Student: The target is the bacterial ATP-dependent Clp protease adapter protein ClpS: MHLPPAPRDRYGPGSRTLREAHTVAQPVGPTTTPVRQPGTESEVSPDLPWDVIVWDDPVNLMSYVVFVFKRVFGFPDHLARKLMLEVHEQGRALVASEPREQAERYVHALHGYGLRATMERPS

The starting nanobody, numbered sequentially along its chain, is: EVQLVESGGGLVQPGGSLTLSCAASGFTFILDLMAWYRQAPGKKRELVAFILSNLDASYMDSVKGRFTISRDNAKNSVYLQMNSLRAEDTAVYYCAAILEIEPRLSWGQGTLVTVSS

Structure prediction before any mutation:
């Protein structure tokens, strides 16, 4: 689900890294996803988000990964720990789903902190 | 730009102790995190320990109980007390830091620790 409406929670697994409380609460974190905007073009794929994936890397500490997730995405502690455990246990975790430019910025930031990160189209 | 200078490396026998020091300079911002990494020959660099500005510290499992990281915020310095050293601790140890405002790892040039009988 990477076609978000404007409102969303500050944290929640998957579709958003931060939640917007109801209509206008806190707009921090990944913004509302675009939708297939009919005015510019009819093709769907340019509007699809990119999934930002963090990969397990045994050279990094689990607590360091939690620190990075909180710093880059502003996650509350419990969400950062949940996603870190997902990286550790599943080998990877989806940490954001964003338009291409924002996903590229997240991947760049994660690389700056020394994490293994990629972006890919959702399947 | 953060400059990091490590010192205290050397040759030590198994079971011995060594203290590494690192001084940070060249900035006007607060260091959010200071850390020690190490790289043994032919291996990837790995995070050994890190410490936040509030003095919360974390360690890799293999060094817990043997190594202690500490920092002096007034001197912008981080220390690694290494006790009960083992041959597997032989590596180049690198000081690293993250500025609160520009969150990207900065690195020192490293100090060699050799644990050998």
């Amino acid at each position: 689900m990477h076609l978000p409406p404007a409102p969303r929670d500050r944290y929640g697994p998957g579709s958003r890294t931060l939640r917007e409380a109801h209509t206008v609460a806190q707009p921090v974190g990944p913004t509302t996803t675009p939708v297939r905007q009919p005015g510019t073009e009819s093709e769907v794929s340019p509007d699809l988000p990119w999934d930002v994936i963090v990969w397990d890397d045994p050279v990094n500490l689990m607590s360091y990964v939690v620190f990075v997730f909180k710093r880059v995405f502003g996650f509350p502690d419990h969400l950062a720990r949940k996603l870190m455990l997902e990286v550790h246990e599943q080998g990877r975790a989806l940490v954001a789903s964003e338009p291409r430019e924002q996903a590229e910025r997240y991947v760049h930031a994660l690389h700056g902190y020394g994490l293994r990160a990629t972006m890919e189209r959702p399947s | 730009e953060v400059q990091l200078v490590e010192s205290g490396g050397g040759l030590v026998q198994p079971g011995g102790s060594l203290t590494l020091s690192c001084a940070a300079s060249g900035f006007t911002f607060i260091l959010d995190l200071m850390a020690w990494y190490r790289q043994a020959p032919g291996k990837k660099r790995e995070l050994v320990a890190f410490i936040l500005s509030n003095l919360d510290a974390s360690y890799m499992d293999s060094v817990k109980g043997r190594f202690t990281i500490s920092r002096d915020n007034a001197k912008n310095s981080v220390y690694l007390q290494m006790n009960s050293l083992r041959a597997e601790d032989t590596a180049v140890y690198y000081c690293a830091a993250i500025l609160e405002i520009e969150p990207r790892l900065s690195w020192g040039q490293g100090t060699l620790v050799t644990v050998s009988s």

Tutor: Nothing here is measured; all structures and effects on binding are computed predictions.

Student: Should L105Y be avoided?

Tutor: Yes, predicted binding drops. In the binder's CDR3 loop, Leu105 rests against target Tyr113 and makes a hydrogen bond, backbone to backbone, with target Gly112. Tyrosine reaches target Tyr64 but gives up that bond, and another is lost between binder Leu47 and target Val59. The larger ring may shift the whole nanobody. The starting design stays the incumbent.

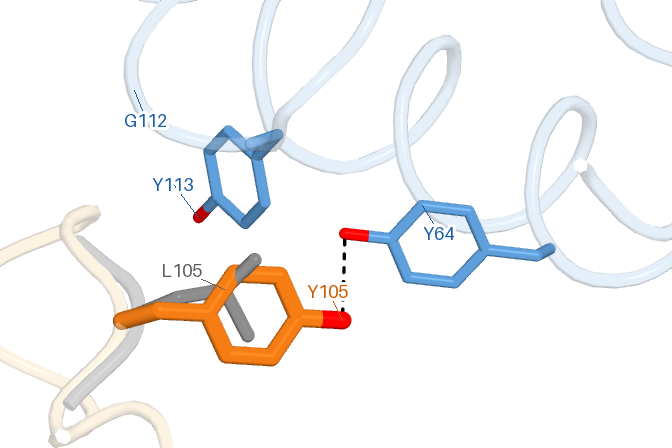
L105Y near target Tyr64, Gly112 and Tyr113, with the old side chain gray, the new one orange and target residues blue. In every panel, a dashed line is a polar contact in that particular model; the text follows the consensus of the predictions, so the two can differ.

Student: Before I put I98F with L105N on the order sheet, does the pair hurt binding?

Tutor: Yes, predicted binding suffers badly. Both original CDR3 side chains lie against target Tyr113, and the variant has no reliable placement. Crowding by phenylalanine or the loss of leucine's greasy surface could be responsible.

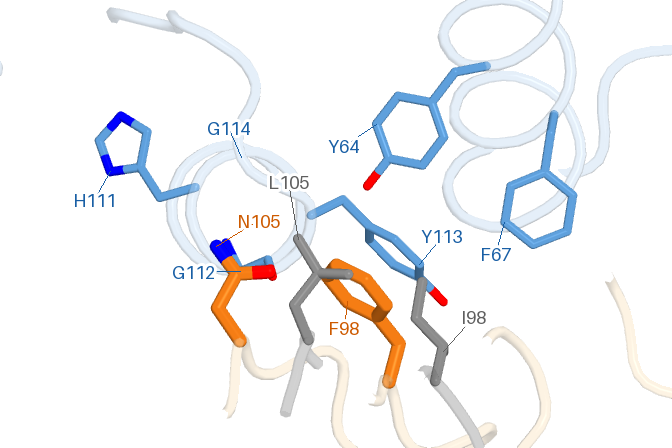
I98F and L105N near target Tyr64, Phe67, Gly112 and Tyr113.

Student: Is L33N with L52V harmful or helpful to the complex?

Tutor: Very harmful, the model predicts. Leu33 in CDR1 touches target Tyr64 and Phe67, while Leu52 in CDR2 also meets Phe67. With one made polar and the other shorter, no convincing complex emerges, perhaps because those aromatic rings are poorly covered.

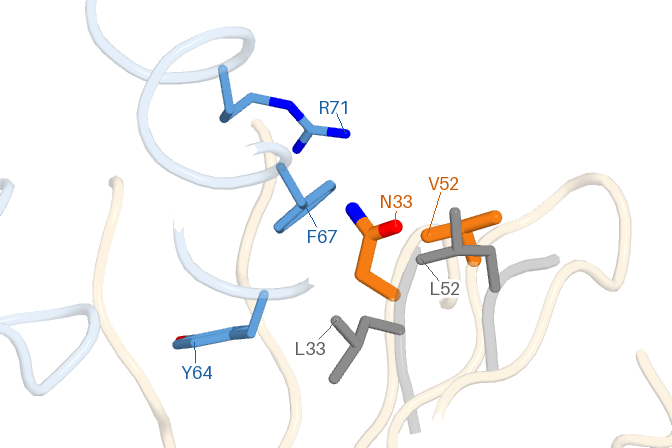
L33N and L52V near target Tyr64, Phe67 and Arg71.

Student: Is the variant with L31I and I101N a gain or a loss?

Tutor: A predicted gain, and it becomes the incumbent. Position 31 in CDR1 has no lasting target contact before or after, and position 101 in CDR3 goes from none to grazing target Arg71. Elsewhere, binder Lys44 now meets target Val59, binder Ile98 reaches target Tyr64, and binder Leu99 gains a backbone hydrogen bond to Arg71, although binder Asp32 leaves target Phe67. The benefit looks indirect, and neither change can be credited alone.

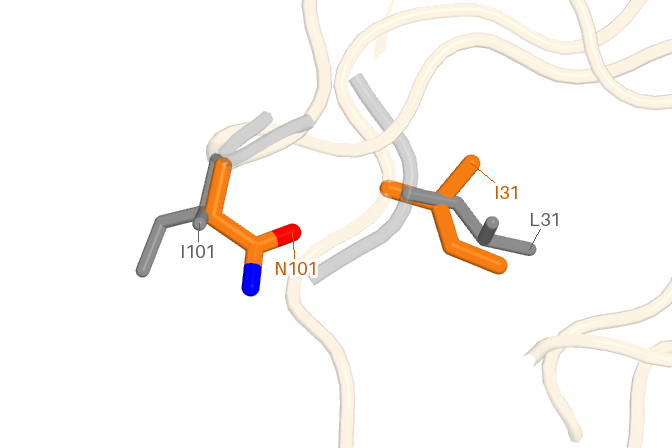
L31I and I101N, with no target residue near enough to draw.

Student: If D32P were added, would the nanobody lose grip?

Tutor: Yes, its modelled grip loosens. Asp32 in CDR1 forms a salt bridge with target Arg71, whereas proline only brushes that residue and target Phe67. Binder Ile98 also loses target Tyr64. The missing charge pair is a likely cost.

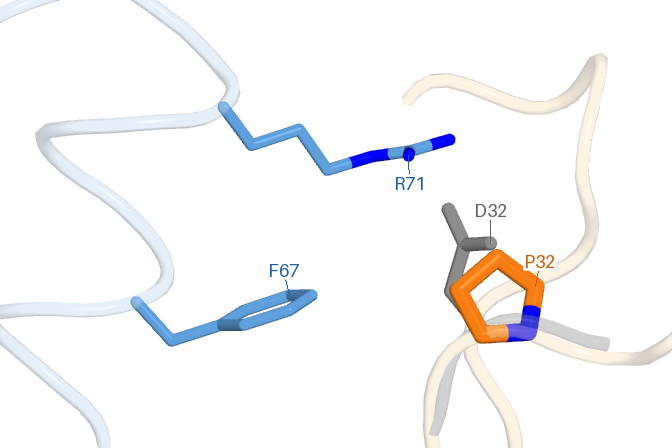
D32P near target Phe67 and Arg71.

Student: Should I avoid F50S with R104Y?

Tutor: Yes, predicted binding falls steeply. Phe50 in CDR2 covers target Leu61, Ser63 and Tyr64, and Arg104 in CDR3 leans on target Gly112. The variant cannot be placed with confidence. Serine would leave much of the ring's space empty, though the tyrosine may contribute too.

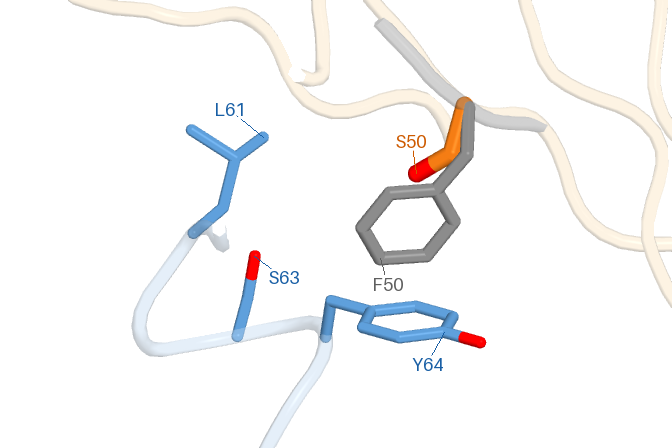
F50S near target Leu61, Ser63 and Tyr64.

Student: Before I order I98Y, does it hurt binding?

Tutor: Yes, severely, by prediction. In the incumbent, Ile98 of CDR3 nestles among target Tyr64, Phe67, Arg71 and Tyr113. Tyrosine yields no dependable binding geometry, suggesting that a long, rigid ring does not fit where the compact isoleucine does.

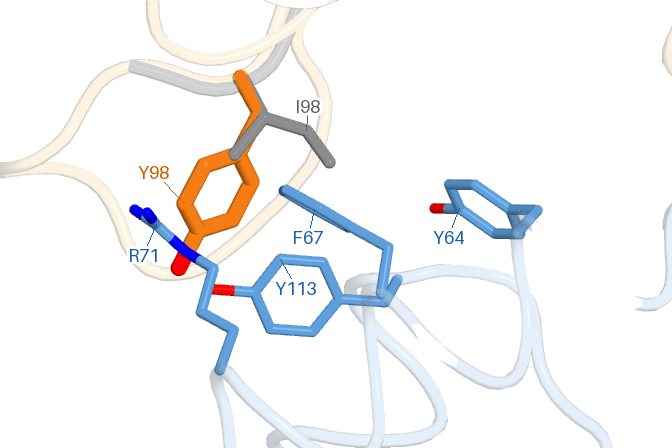
I98Y near target Tyr64, Phe67, Arg71 and Tyr113.

Student: Does S58T with L99Q harm or help the complex?

Tutor: It is expected to do great harm. Ser58 in CDR2 hydrogen-bonds to target Ser63, and Leu99 in CDR3 has its backbone bond to target Arg71. The variant's position on the target is uncertain. Threonine keeps a hydroxyl and glutamine keeps the backbone groups, so the contacts offer no clear explanation.

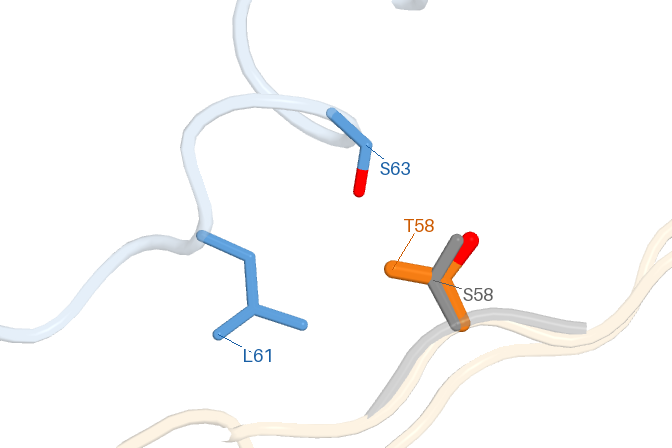
S58T near target Leu61 and Ser63.

Student: In your view, is E100D a gain or a loss?

Tutor: Seemingly neither; the prediction is a wash, so the incumbent keeps Glu100. That CDR3 residue has a backbone hydrogen bond to target Arg71, which the shorter aspartate only skims. Binder Ile98 again loses target Tyr64, so neither contact appears essential.

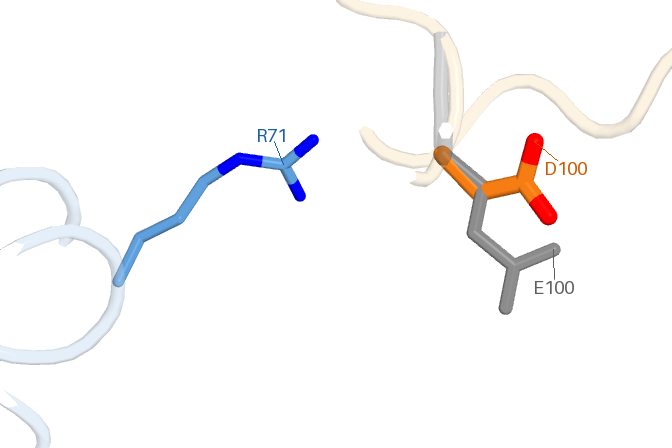
E100D near target Arg71.

Student: Would an L52W variant lose grip on the target?

Tutor: Yes, its predicted grip loosens greatly. Leu52 in CDR2 sits against target Phe67, and with tryptophan the model finds no trustworthy arrangement. Both side chains are hydrophobic, so size or shape is the probable trouble.

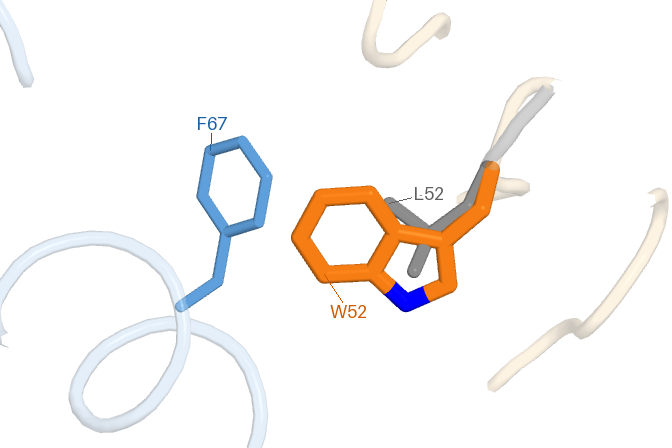
L52W near target Phe67.

Student: Should Y59N be avoided?

Tutor: Yes, computed binding drops. Tyr59 in CDR2 makes only glancing contact with target Leu61, and asparagine does the same. The contacts do not explain this result.

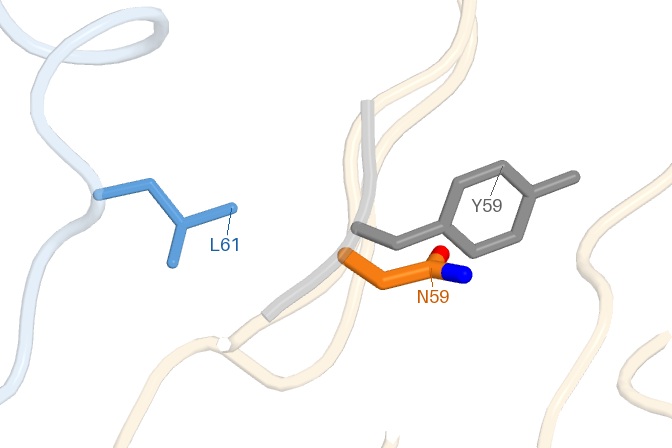
Y59N near target Leu61.

Student: Before E102R goes on the order sheet, does it hurt binding?

Tutor: Yes, the predicted damage is large. Glu102 in CDR3 has a backbone hydrogen bond to target Arg71, and the variant finds no settled position. Reversing the charge may repel that arginine or reshape the loop.

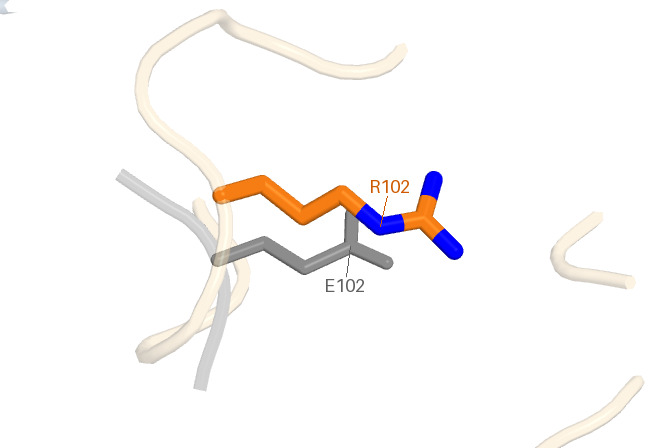
E102R, with no target residue near enough to draw.

Student: Is D32S harmful or helpful?

Tutor: Strongly harmful in the model, with no credible complex. Serine cannot replace the salt bridge from binder Asp32 to target Arg71. Two uncharged replacements now point to the value of that charge, though this does not explain why serine fares worse than proline.

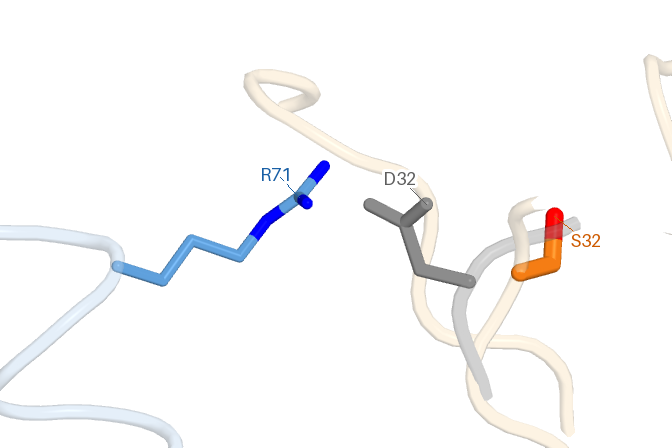
D32S near target Arg71.

Student: Would you call L33Y a gain or a loss?

Tutor: A large predicted loss. Leu33 in CDR1 fits against target Tyr64 and Phe67, while the tyrosine variant has no reliable fit. As at binder positions 52 and 98, an aromatic ring may be too bulky for the space beside the target's own rings.

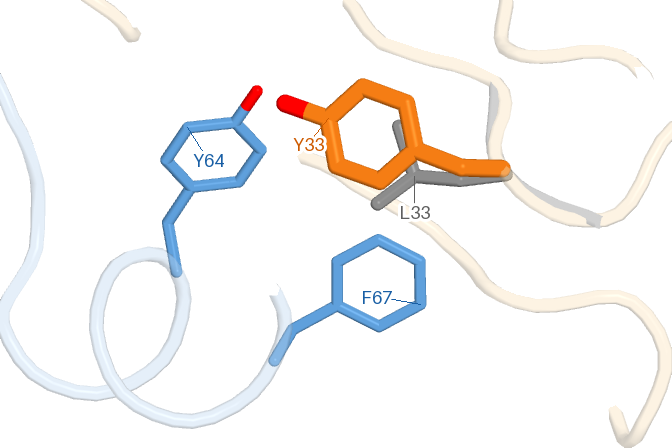
L33Y near target Tyr64 and Phe67.

Student: If S58L and L99D were made together, would the grip loosen?

Tutor: Yes, sharply, according to the model, which cannot place the variant securely. Leucine lacks the hydroxyl that binder Ser58 offers target Ser63. Aspartate might disturb CDR3 where Leu99 makes its backbone bond to target Arg71. The two effects cannot be separated.

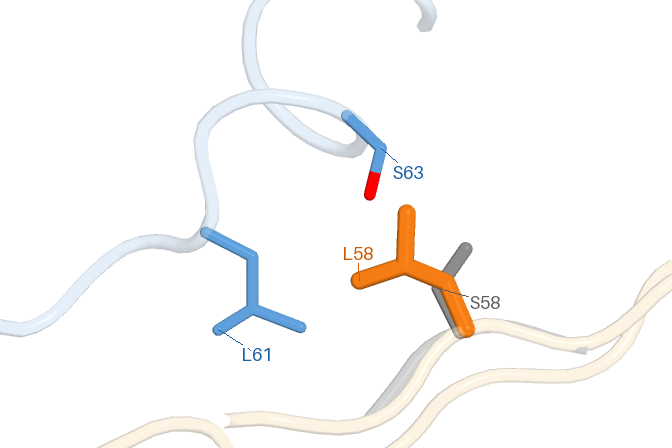
S58L near target Leu61 and Ser63.

Student: Before I order S58R with R104N, does that pair hurt binding?

Tutor: Yes, predicted binding suffers heavily. The incumbent's Ser58 bonds to target Ser63 and its Arg104 touches target Gly112, but the variant's contacts are too uncertain to read. Arginine may be too long for the serine's place, although the asparagine could also matter.

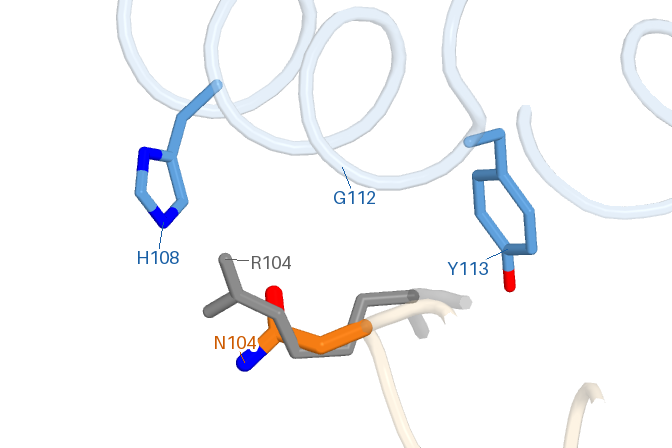
R104N near target His108, Gly112 and Tyr113.

Student: Is R104G harmful or helpful to the complex?

Tutor: Helpful, by prediction, and it becomes the incumbent. The contact from binder Arg104 to target Gly112 gives way to a backbone hydrogen bond from Gly104 to target Tyr113, while binder Pro103 stops touching that tyrosine. Glycine can adopt backbone angles that other residues disfavor, which may let CDR3 make the new bond.

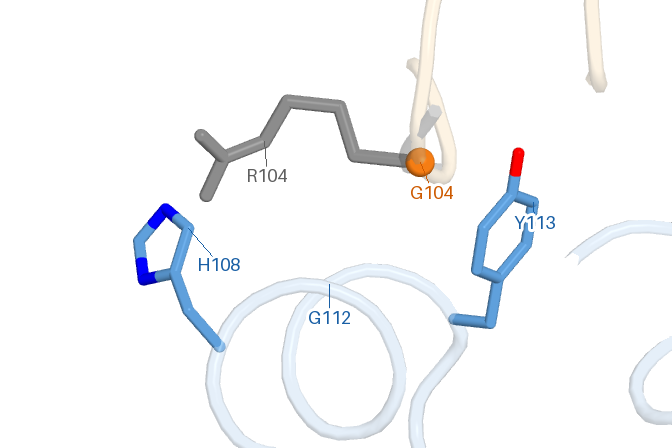
R104G near target His108, Gly112 and Tyr113.

Student: Is L55G with S58D a gain or a loss?

Tutor: A predicted loss, so the incumbent stands. In CDR2, position 55 has no stable target contact either way, and Asp58 keeps the hydrogen bond to target Ser63 while also pressing against it. These contacts do not account for the drop. A floppier loop or a partly buried charge might.

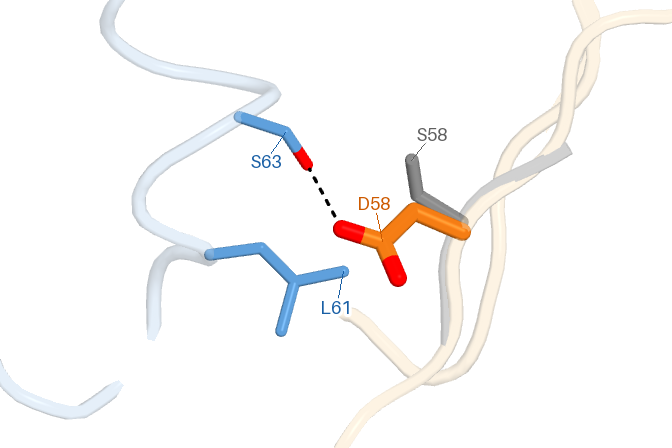
S58D near target Leu61 and Ser63.

Student: Which design is best overall?

Tutor: The one carrying L31I, I101N and R104G. It is predicted to bind far better than the start, and its interface is modelled with confidence: EVQLVESGGGLVQPGGSLTLSCAASGFTFIIDLMAWYRQAPGKKRELVAFILSNLDASYMDSVKGRFTISRDNAKNSVYLQMNSLRAEDTAVYYCAAILENEPGLSWGQGTLVTVSS

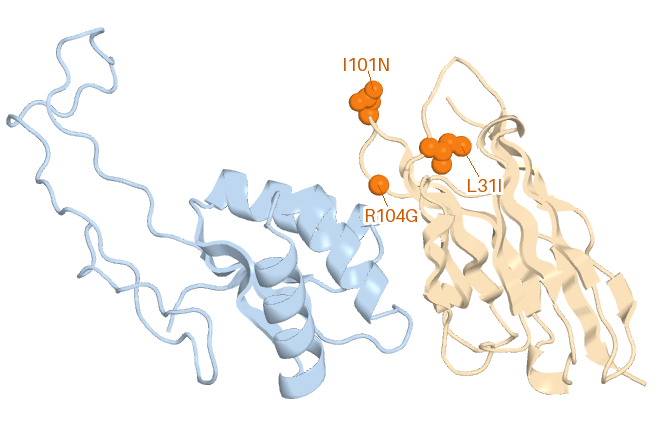
The final complex, with the target pale blue, the binder pale orange and the changes L31I, I101N and R104G as orange spheres.

Student: What does this target want from a binder?

Tutor: The predictions favor medium-sized aliphatic side chains against the target's aromatic patch of Tyr64, Phe67 and Tyr113. The binder supplies them at Leu33, Leu52, Ile98 and Leu105, and a single change to a large aromatic residue is unfavorable at each. Next to that patch, the ring of binder Phe50 covers target Leu61, Ser63 and Tyr64. The nanobody's framework joins in, with Leu47 against target Leu61 and Tyr64, and Lys44 and Glu46 against target Val59.

Around this core, the favored design keeps acidic Asp32 paired with target Arg71 and small, polar Ser58 bonded to target Ser63, although Ser58, like Phe50, is never changed alone. Backbone hydrogen bonds link binder Leu47, Leu99, Gly104 and Leu105 to target Val59, Arg71, Tyr113 and Gly112, respectively.

The predictions argue against enlarging the core side chains, removing the binder's charge at 32, reversing it at 102, or swapping its Tyr59 for asparagine. They favor leaving the core intact and adjusting the loops around it, with Ile31 and Asn101 together and glycine at 104.